Interviewer: The target is an acylphosphatase from Alphaproteobacteria: MHNETTLTGVLVTGKVQGVNYRAWTQEEARSRGLRGWVRNEADGSVRAVLSGPEEAVADMLRAMEKGPPAAKVARVEPEPAEAPDQDGFEILR

The starting binder is a nanobody: QLQLVESGGGLVQAGGSMRLSCAASRNIADMVVGWHRQAPGKQRELVAKIKGTVTDYADSVKGRFTISRDNTKNTVYLQMNSLKVEDTAVYYCAALDEGRLLWYWGQGTQVTVSS

Modelled complex:
């Protein structure tokens, strides 16, 4: 079974900082075996890079549209991304 | 499941021309398809993209590069004319499935412009 590796950046807007979004994202991404990272942005948004099998990335993106209970996600916008430097899924500063 | 395979890169003299091709393993007519490039030590940057018949280009390549597609062959092209040394980079074919929010990438092809 061979799947093409998908590499997708996203910018998440809404009430997404201070609501456990990054920690939730890390846990959910790791449970799906995804590589990448998540980071708070100065403008209040959250940015992430997701790398892995096509269907795992797609499932993760659907989950990110909802986020953890305290989040109010307005938009998940795809953006081009470079491959992550690390093997796991990390929160960056 | 979508695979993108680039070809056509190599060494070219400044002022010369080169055409890159990106063959897709399935229909990409509904996707935003484009070319990105990454020079050593620099971040990857958009060069050109096409959605339907609408094209868009980076300022640094306008008038010199042309993106086109042949949907009957699931192939996207980048015609590069009047090449400059600063165009040297690895060029990546990329496709965005907007409905699924997924980016797909090819392996990259090296373009080297010598003076």
């Amino acid at each position: 079974m061979h799947n093409e590796t998908t590499l997708t950046g996203v910018l998440v807007t809404g009430k997404v900082q201070g609501v456990n979004y990054r920690a939730w994202t890390q846990e959910e991404a790791r449970s799906r075996g995804l590589r990448g990272w998540v980071r708070n942005e100065a403008d209040g948004s959250v940015r992430a890079v997701l790398s892995g099998p096509e269907e795992a990335v797609a499932d993760m993106l659907r989950a990110m549209e909802k986020g953890p209970p305290a989040a109010k996600v307005a938009r998940v916008e795809p953006e081009p991304a470079e491959a992550p430097d690390q093997d796991g899924f990390e929160i960056l500063r | 499941q979508l695979q993108l395979v680039e070809s056509g890169g190599g060494l070219v003299q400044a002022g010369g021309s080169m055409r890159l091709s990106c063959a897709a393993s399935r229909n990409i007519a509904d996707m935003v398809v484009g070319w990105h490039r990454q020079a050593p030590g620099k971040q990857r940057e958009l060069v050109a993209k096409i959605k339907g018949t609408v094209t868009d280009y980076a300022d640094s390549v306008k008038g010199r590069f042309t993106i086109s597609r042949d949907n009957t062959k699931n192939t996207v092209y980048l015609q590069m004319n009047s090449l400059k040394v600063e165009d040297t980079a690895v060029y990546y074919c990329a496709a965005l499935d907007e409905g699924r929010l997924l980016w797909y990438w090819g392996q990259g092809t090296q373009v080297t412009v010598s003076s």

Where do they meet?

Designer: The nanobody's CDR3 loop lies across target strand residues Leu7, Thr8, Val76, Pro78 and Glu79, and a helix bearing Glu54, Glu55, Val57 and Ala58. Its framework reaches target loop residues Pro80 and Glu82. Numbering is sequential along each chain, with no antibody scheme. Every structure and outcome here comes from computation rather than laboratory measurement.

Interviewer: What does p.Arg100Tyr + p.Leu101Tyr + p.Tyr104Lys do in the binder's CDR3?

Designer: It scores far below the parent, meaning the best design so far, here the starting one. In the parent, Arg100 forms salt bridges with target Glu54 and Glu55, Leu101 rests against target Val76 and Pro78, and Tyr104 hydrogen-bonds to target Glu54. The variant has no reliable predicted placement, so its own contacts are unknown.

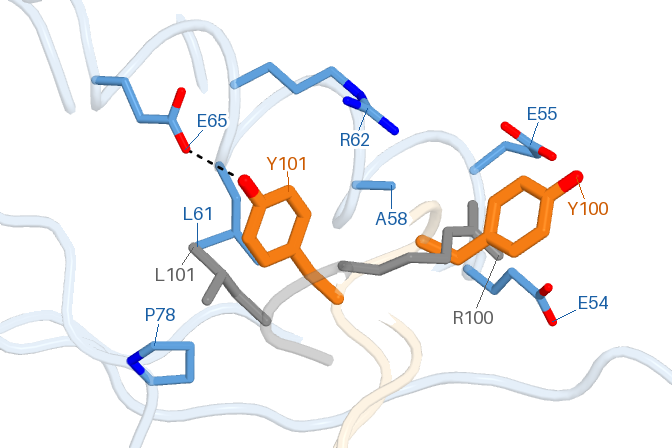
Binder mutations p.Arg100Tyr + p.Leu101Tyr, with old side chains gray, new ones orange, and target residues including Glu54, Glu55 and Pro78 blue. The close-ups each come from a single predicted structure, whose polar contacts are dashed; the text goes by what most predictions agree on, which may be fewer bonds.

Interviewer: And p.Leu96Thr + p.Arg100Ser + p.Leu101Ile?

Designer: It is predicted to bind much more weakly. Both original CDR3 leucines touch target Pro78. Their replacements branch closer to the backbone, while serine removes a charge facing the acidic helix. No dependable complex emerges, and any of these changes could be responsible.

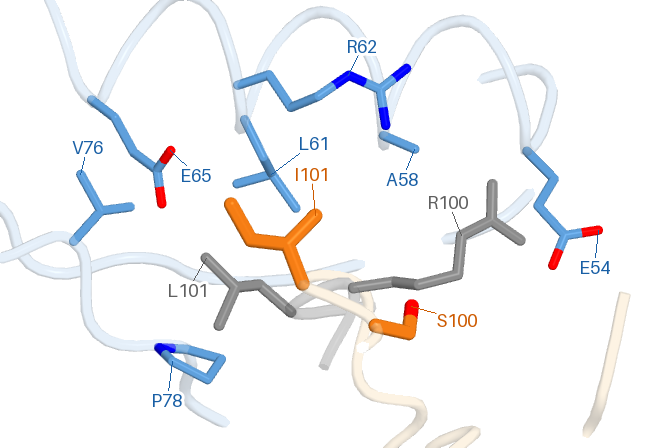
The mutations p.Arg100Ser + p.Leu101Ile with target Glu54, Val76 and Pro78.

Interviewer: How about p.Arg100Tyr + p.Leu102Asn + p.Tyr104Thr?

Designer: That is expected to reduce affinity sharply. All three positions face the target helix, where binder Leu102 covers target Val57 and Ala58. Polar asparagine plausibly suits that greasy patch poorly, but its effect is not isolated and the variant's placement is uncertain.

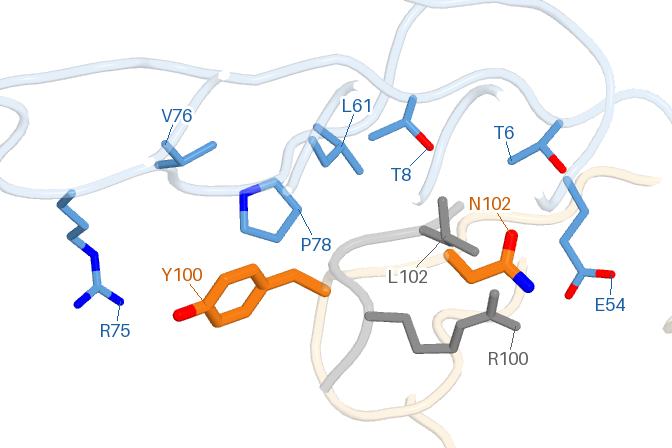
The mutations p.Arg100Tyr + p.Leu102Asn overlaid on the parent's pose, with target Thr6, Glu54 and Leu61.

Interviewer: What happens with p.Leu96Arg + p.Arg100Leu + p.Trp103Met?

Designer: The combination is predicted to be strongly deleterious. The parent's Trp103, also in CDR3, uses its backbone to hydrogen-bond with target Leu7 and Thr8. It also lies against target Thr8, Glu79 and Pro80 and bonds to the Glu79 backbone. With that ring, the Arg100 charge and Leu96 all replaced, no convincing arrangement remains.

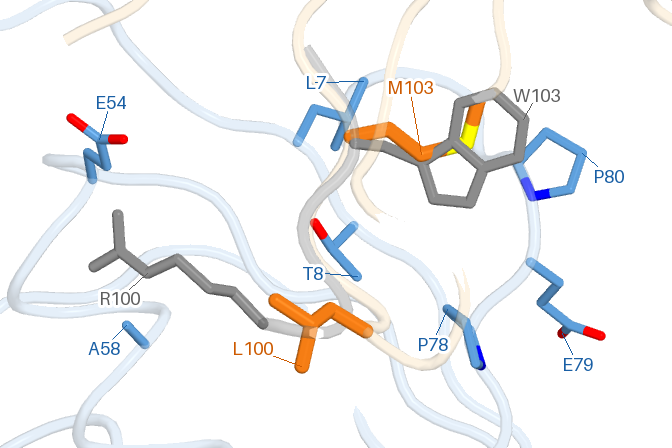
The mutations p.Arg100Leu + p.Trp103Met overlaid on the parent's pose, with target Thr8, Glu54 and Pro80.

Interviewer: And p.Trp103Val alone?

Designer: It scores far below the parent and cannot be placed reliably. Valine could in principle make the same backbone bonds, so the broad ring's packing probably helps hold them in position.

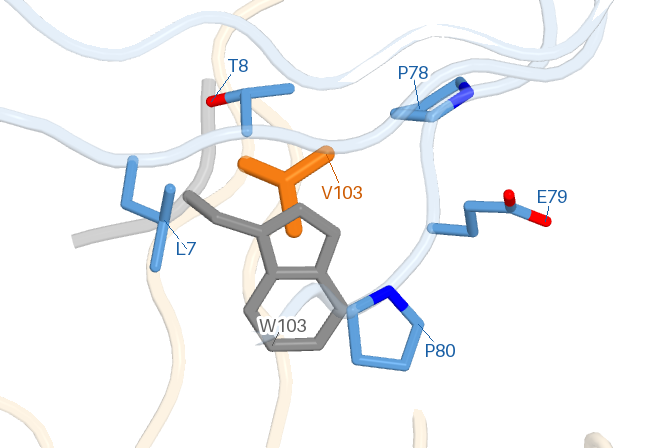
The mutation p.Trp103Val with target Leu7, Thr8 and Pro80.

Interviewer: What about p.Leu101Tyr + p.Trp103Tyr + p.Tyr104Arg?

Designer: Much weaker binding is predicted. These mutations alter the packing along target Val76 to Pro80 and replace a hydrogen-bond partner of target Glu54. Without a trustworthy structure, contacts cannot tell us which matters most.

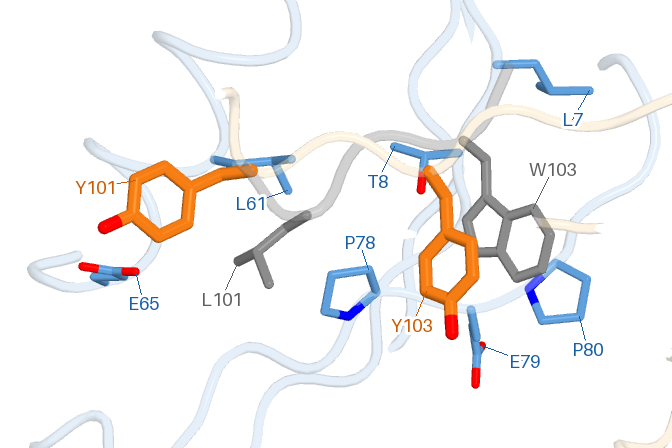
The mutations p.Leu101Tyr + p.Trp103Tyr with target Thr8, Glu65 and Pro78.

Interviewer: How does p.Leu102Tyr fare?

Designer: It is expected to reduce affinity greatly, and its placement is unresolved. Leucine fits against target Val57 and Ala58, and a longer, rigid ring may be too bulky there.

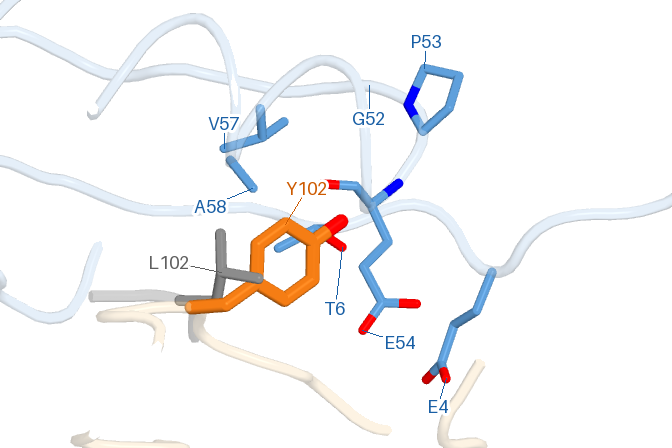
The mutation p.Leu102Tyr overlaid on the parent's pose, with target Glu54, Val57 and Ala58.

Interviewer: And p.Trp103Tyr alone?

Designer: It is predicted to bind much more tightly and becomes the parent. Tyrosine keeps the backbone bonds to target Leu7 and Thr8 and the packing against Thr8, Glu79 and Pro80. It gives up the bond to the target's Glu79 backbone but gains contact with Pro78, suggesting that the smaller ring seats better. The earlier triple containing it concealed this benefit.

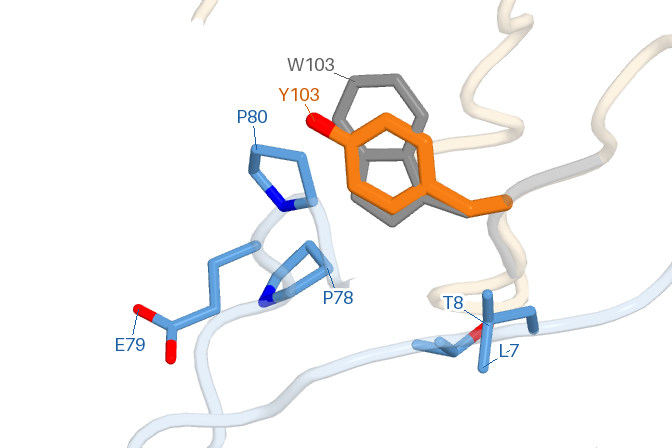
The mutation p.Trp103Tyr with target Thr8, Pro78, Glu79 and Pro80.

Interviewer: What does p.Asp97Asn do?

Designer: It is predicted to be neutral, so the parent stays. Neither side chain at this CDR3 position makes lasting contact with the target, which may be why removing the charge matters little.

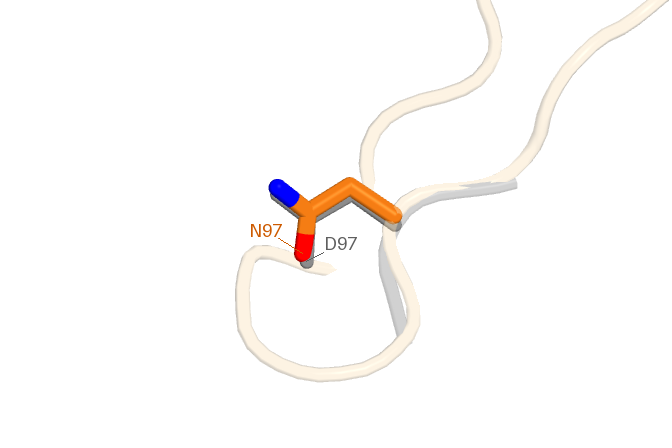
The mutation p.Asp97Asn, with no target residue near enough to draw.

Interviewer: And p.Leu101Tyr alone?

Designer: It scores below the parent. Tyrosine retains target Val76 and Pro78, reaches Leu61 and Glu65, and hydrogen-bonds to Glu65. Elsewhere, binder framework Gln38 loses its bond to target Glu82. Accommodating the ring may shift the nanobody, so local gains need not help the whole interface.

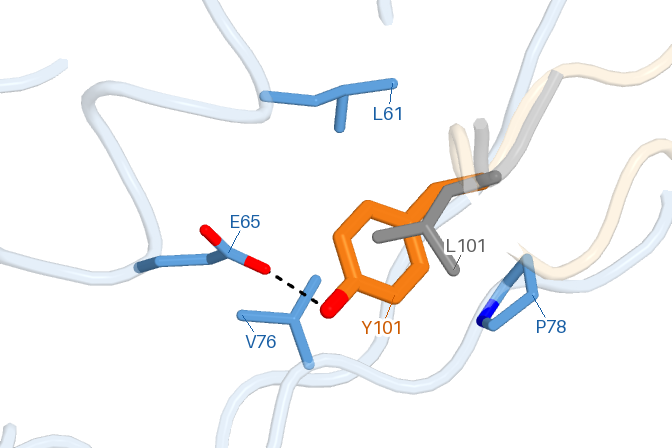
The mutation p.Leu101Tyr with target Leu61, Glu65, Val76 and Pro78.

Interviewer: What about p.Leu96Ile + p.Arg100Leu + p.Tyr104Phe?

Designer: It is predicted to be highly deleterious, with no settled placement. Leucine cannot form arginine's salt bridges, and phenylalanine lacks the hydroxyl for bonding to target Glu54. Losing those polar contacts is a plausible cause, though isoleucine could also disturb packing at target Pro78.

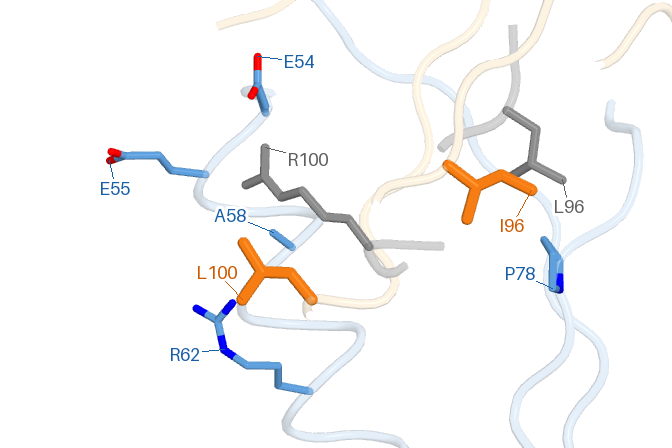
The mutations p.Leu96Ile + p.Arg100Leu with target Glu54, Glu55 and Pro78.

Interviewer: How does p.Tyr103Asn compare?

Designer: It scores far below the parent. The nanobody adopts a different pose, with asparagine touching target Leu7 and bonding to the backbones of Leu7 and Ala81. The ring's packing against target Thr8 and Pro78 to Pro80 is gone, and the new bonds apparently cannot compensate.

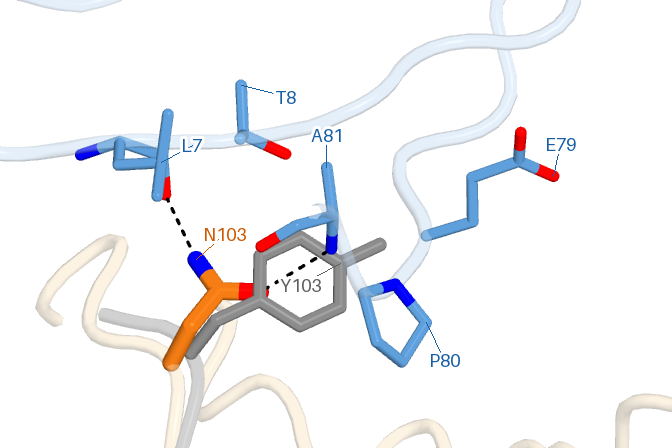
The mutation p.Tyr103Asn, with the parent overlaid on the new pose, beside target Leu7, Pro80 and Ala81.

Interviewer: And p.Tyr104Lys alone?

Designer: A large loss of affinity is expected. Lysine might seem a natural partner for target Glu54, yet no credible complex results. Tyrosine both lies against that glutamate and hydrogen-bonds to it, a geometry that a flexible charged chain may not reproduce.

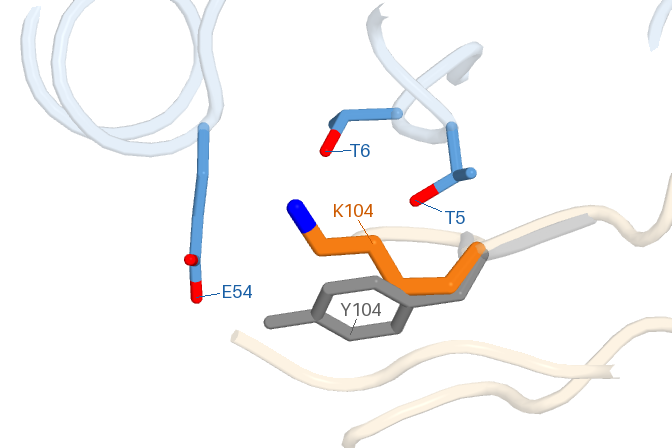
The mutation p.Tyr104Lys overlaid on the parent's pose, with target Thr5, Thr6 and Glu54.

Interviewer: What comes of p.Arg100Lys + p.Leu102Lys + p.Tyr103Phe?

Designer: This variant is predicted to bind far more weakly, and its position is uncertain. Two changes are chemically conservative, while Lys102 brings charge to a position that faced nonpolar target Val57 and Ala58. That makes it a suspect, without clearing the others.

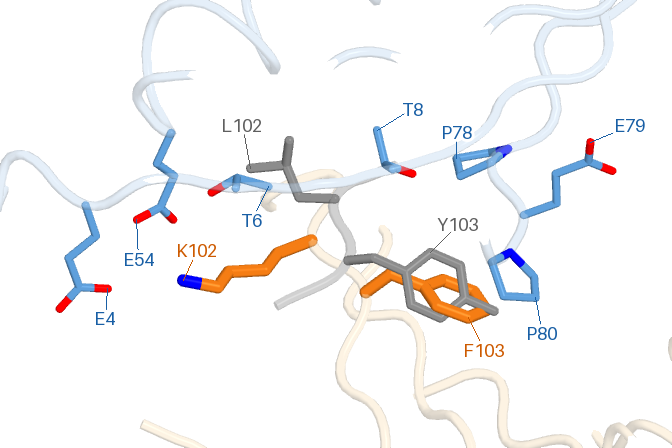
The mutations p.Leu102Lys + p.Tyr103Phe with target Thr8, Glu54 and Pro78.

Interviewer: And p.Leu102Phe?

Designer: It scores far below the parent, with no well-defined complex. Since tyrosine also fares badly here, the aromatic shape, rather than the hydroxyl, is the likely difficulty beside target Val57 and Ala58.

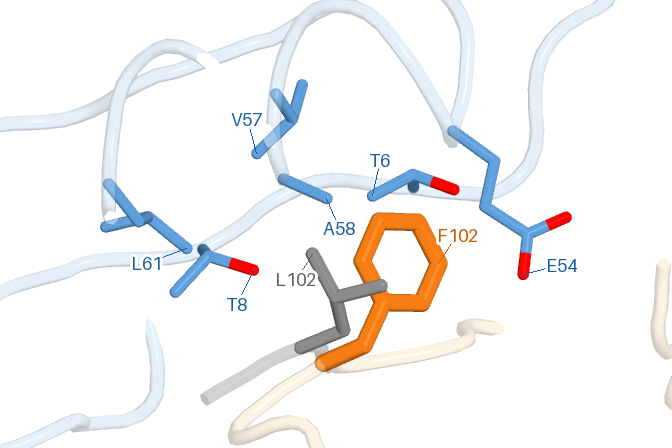
The mutation p.Leu102Phe overlaid on the parent's pose, with target Val57, Ala58 and Leu61.

Interviewer: What about p.Asp97Leu + p.Gly99Ser + p.Leu101Arg?

Designer: It is expected to enhance affinity, and all three mutations pass into the parent. Binder Arg101 keeps contact with target Pro78, lies along Leu61 and forms a salt bridge with Glu65. It also hydrogen-bonds to the target's Val76 backbone and, through its own backbone, to Thr8. Meanwhile, binder Arg100 loses its bridge to target Glu54. Binder Leu97 and Ser99 make no persistent target contact, so Arg101 is a plausible contributor, but they could shape the loop and the credit belongs to the set.

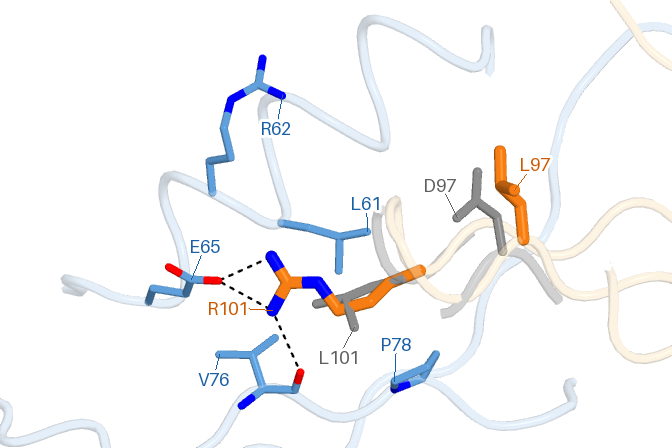
The mutations p.Asp97Leu + p.Leu101Arg with target Leu61, Glu65, Val76 and Pro78.

Interviewer: How does p.Leu96Ile + p.Arg100Met + p.Tyr103Trp fare?

Designer: It is predicted to be strongly deleterious, leaving the placement in doubt. Methionine removes a positive charge near target Arg62, but also the salt bridge to Glu55. Tryptophan reverses an earlier gain, and isoleucine reshapes a contact with target Pro78. Their effects cannot be separated.

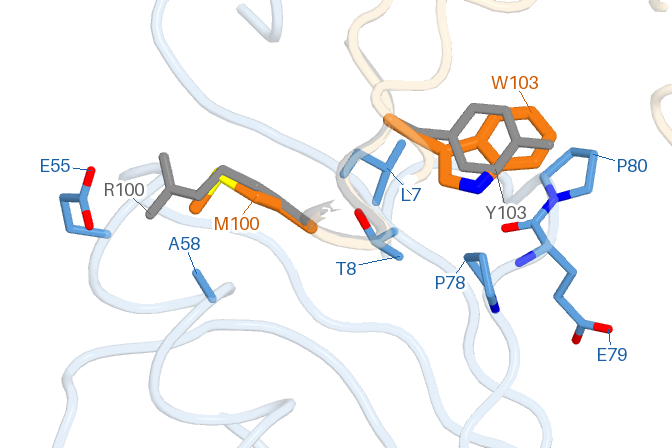
The mutations p.Arg100Met + p.Tyr103Trp overlaid on the parent's pose, with target Thr8, Glu55 and Pro78.

Interviewer: And p.Arg100Lys + p.Arg101Val + p.Tyr104Lys?

Designer: Predicted binding is much weaker, with no reliable arrangement. Valine cannot form the salt bridge to target Glu65, and Lys104 is already unfavorable alone in an earlier parent. Whether lysine could serve at binder position 100 remains open.

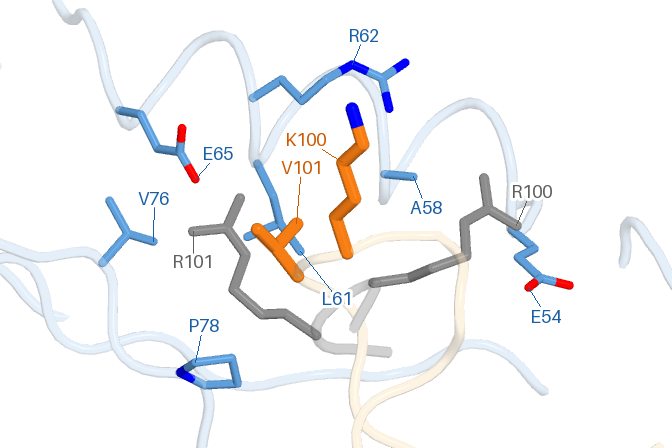
The mutations p.Arg100Lys + p.Arg101Val with target Glu54, Glu65 and Val76.

Interviewer: What does p.Tyr104Arg do alone?

Designer: It scores far below the parent and cannot be positioned with confidence. Here the binder's tyrosine touches target Thr6 and hydrogen-bonds to Glu54. As with lysine, positive charge seems a poor substitute for a ring carrying a hydroxyl.

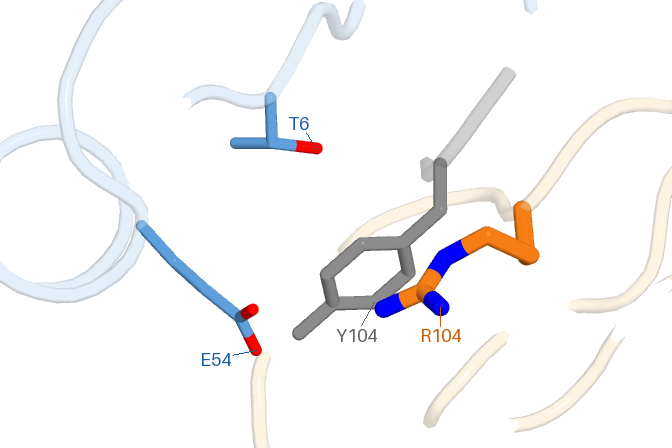
The mutation p.Tyr104Arg with target Thr6 and Glu54.

Interviewer: Which design comes out best overall?

Designer: The one carrying p.Asp97Leu + p.Gly99Ser + p.Leu101Arg + p.Trp103Tyr. It is predicted to bind much more tightly than the starting nanobody, with a confidently modelled interface. Its sequence is: QLQLVESGGGLVQAGGSMRLSCAASRNIADMVVGWHRQAPGKQRELVAKIKGTVTDYADSVKGRFTISRDNTKNTVYLQMNSLKVEDTAVYYCAALLESRRLYYWGQGTQVTVSS

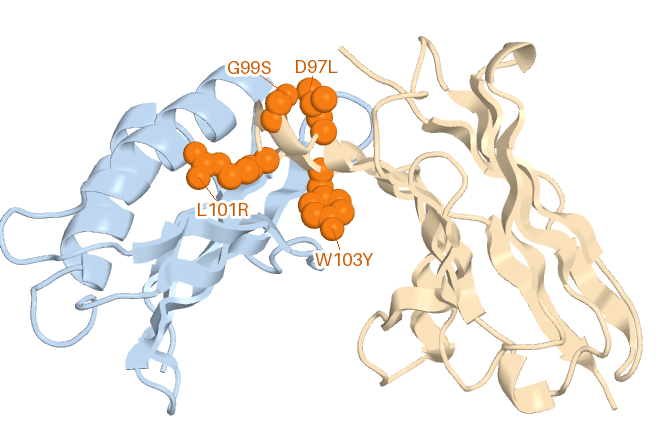
The whole final complex, with the target pale blue, the binder pale orange, and side chains that differ from the start as orange spheres.

Interviewer: So what does this target want from a binder?

Designer: The predictions favor an interface carried by binder positions 100 to 104. Tyrosine is the preferred residue tried at 103, with its backbone bonded to target Leu7 and Thr8 and its ring against target Pro78 to Pro80. Position 102 suits an aliphatic leucine against the helix, and 104 suits a tyrosine bonded to target Glu54. Arginine at 101 offers a long stem for packing and a charged tip for target Glu65, though its benefit appears only alongside binder Leu97 and Ser99.

They also favor keeping binder Arg100 opposite target Glu55 and binder Leu96 against target Pro78, although neither is ever changed alone. The binder's unmutated framework completes the site, with His36 and Trp105 on target Pro80, and Gln38 and Arg44 on target Glu82.

They disfavor valine or asparagine at binder position 103, phenylalanine or tyrosine at 102, lysine or arginine at 104 and, less severely, tyrosine at 101.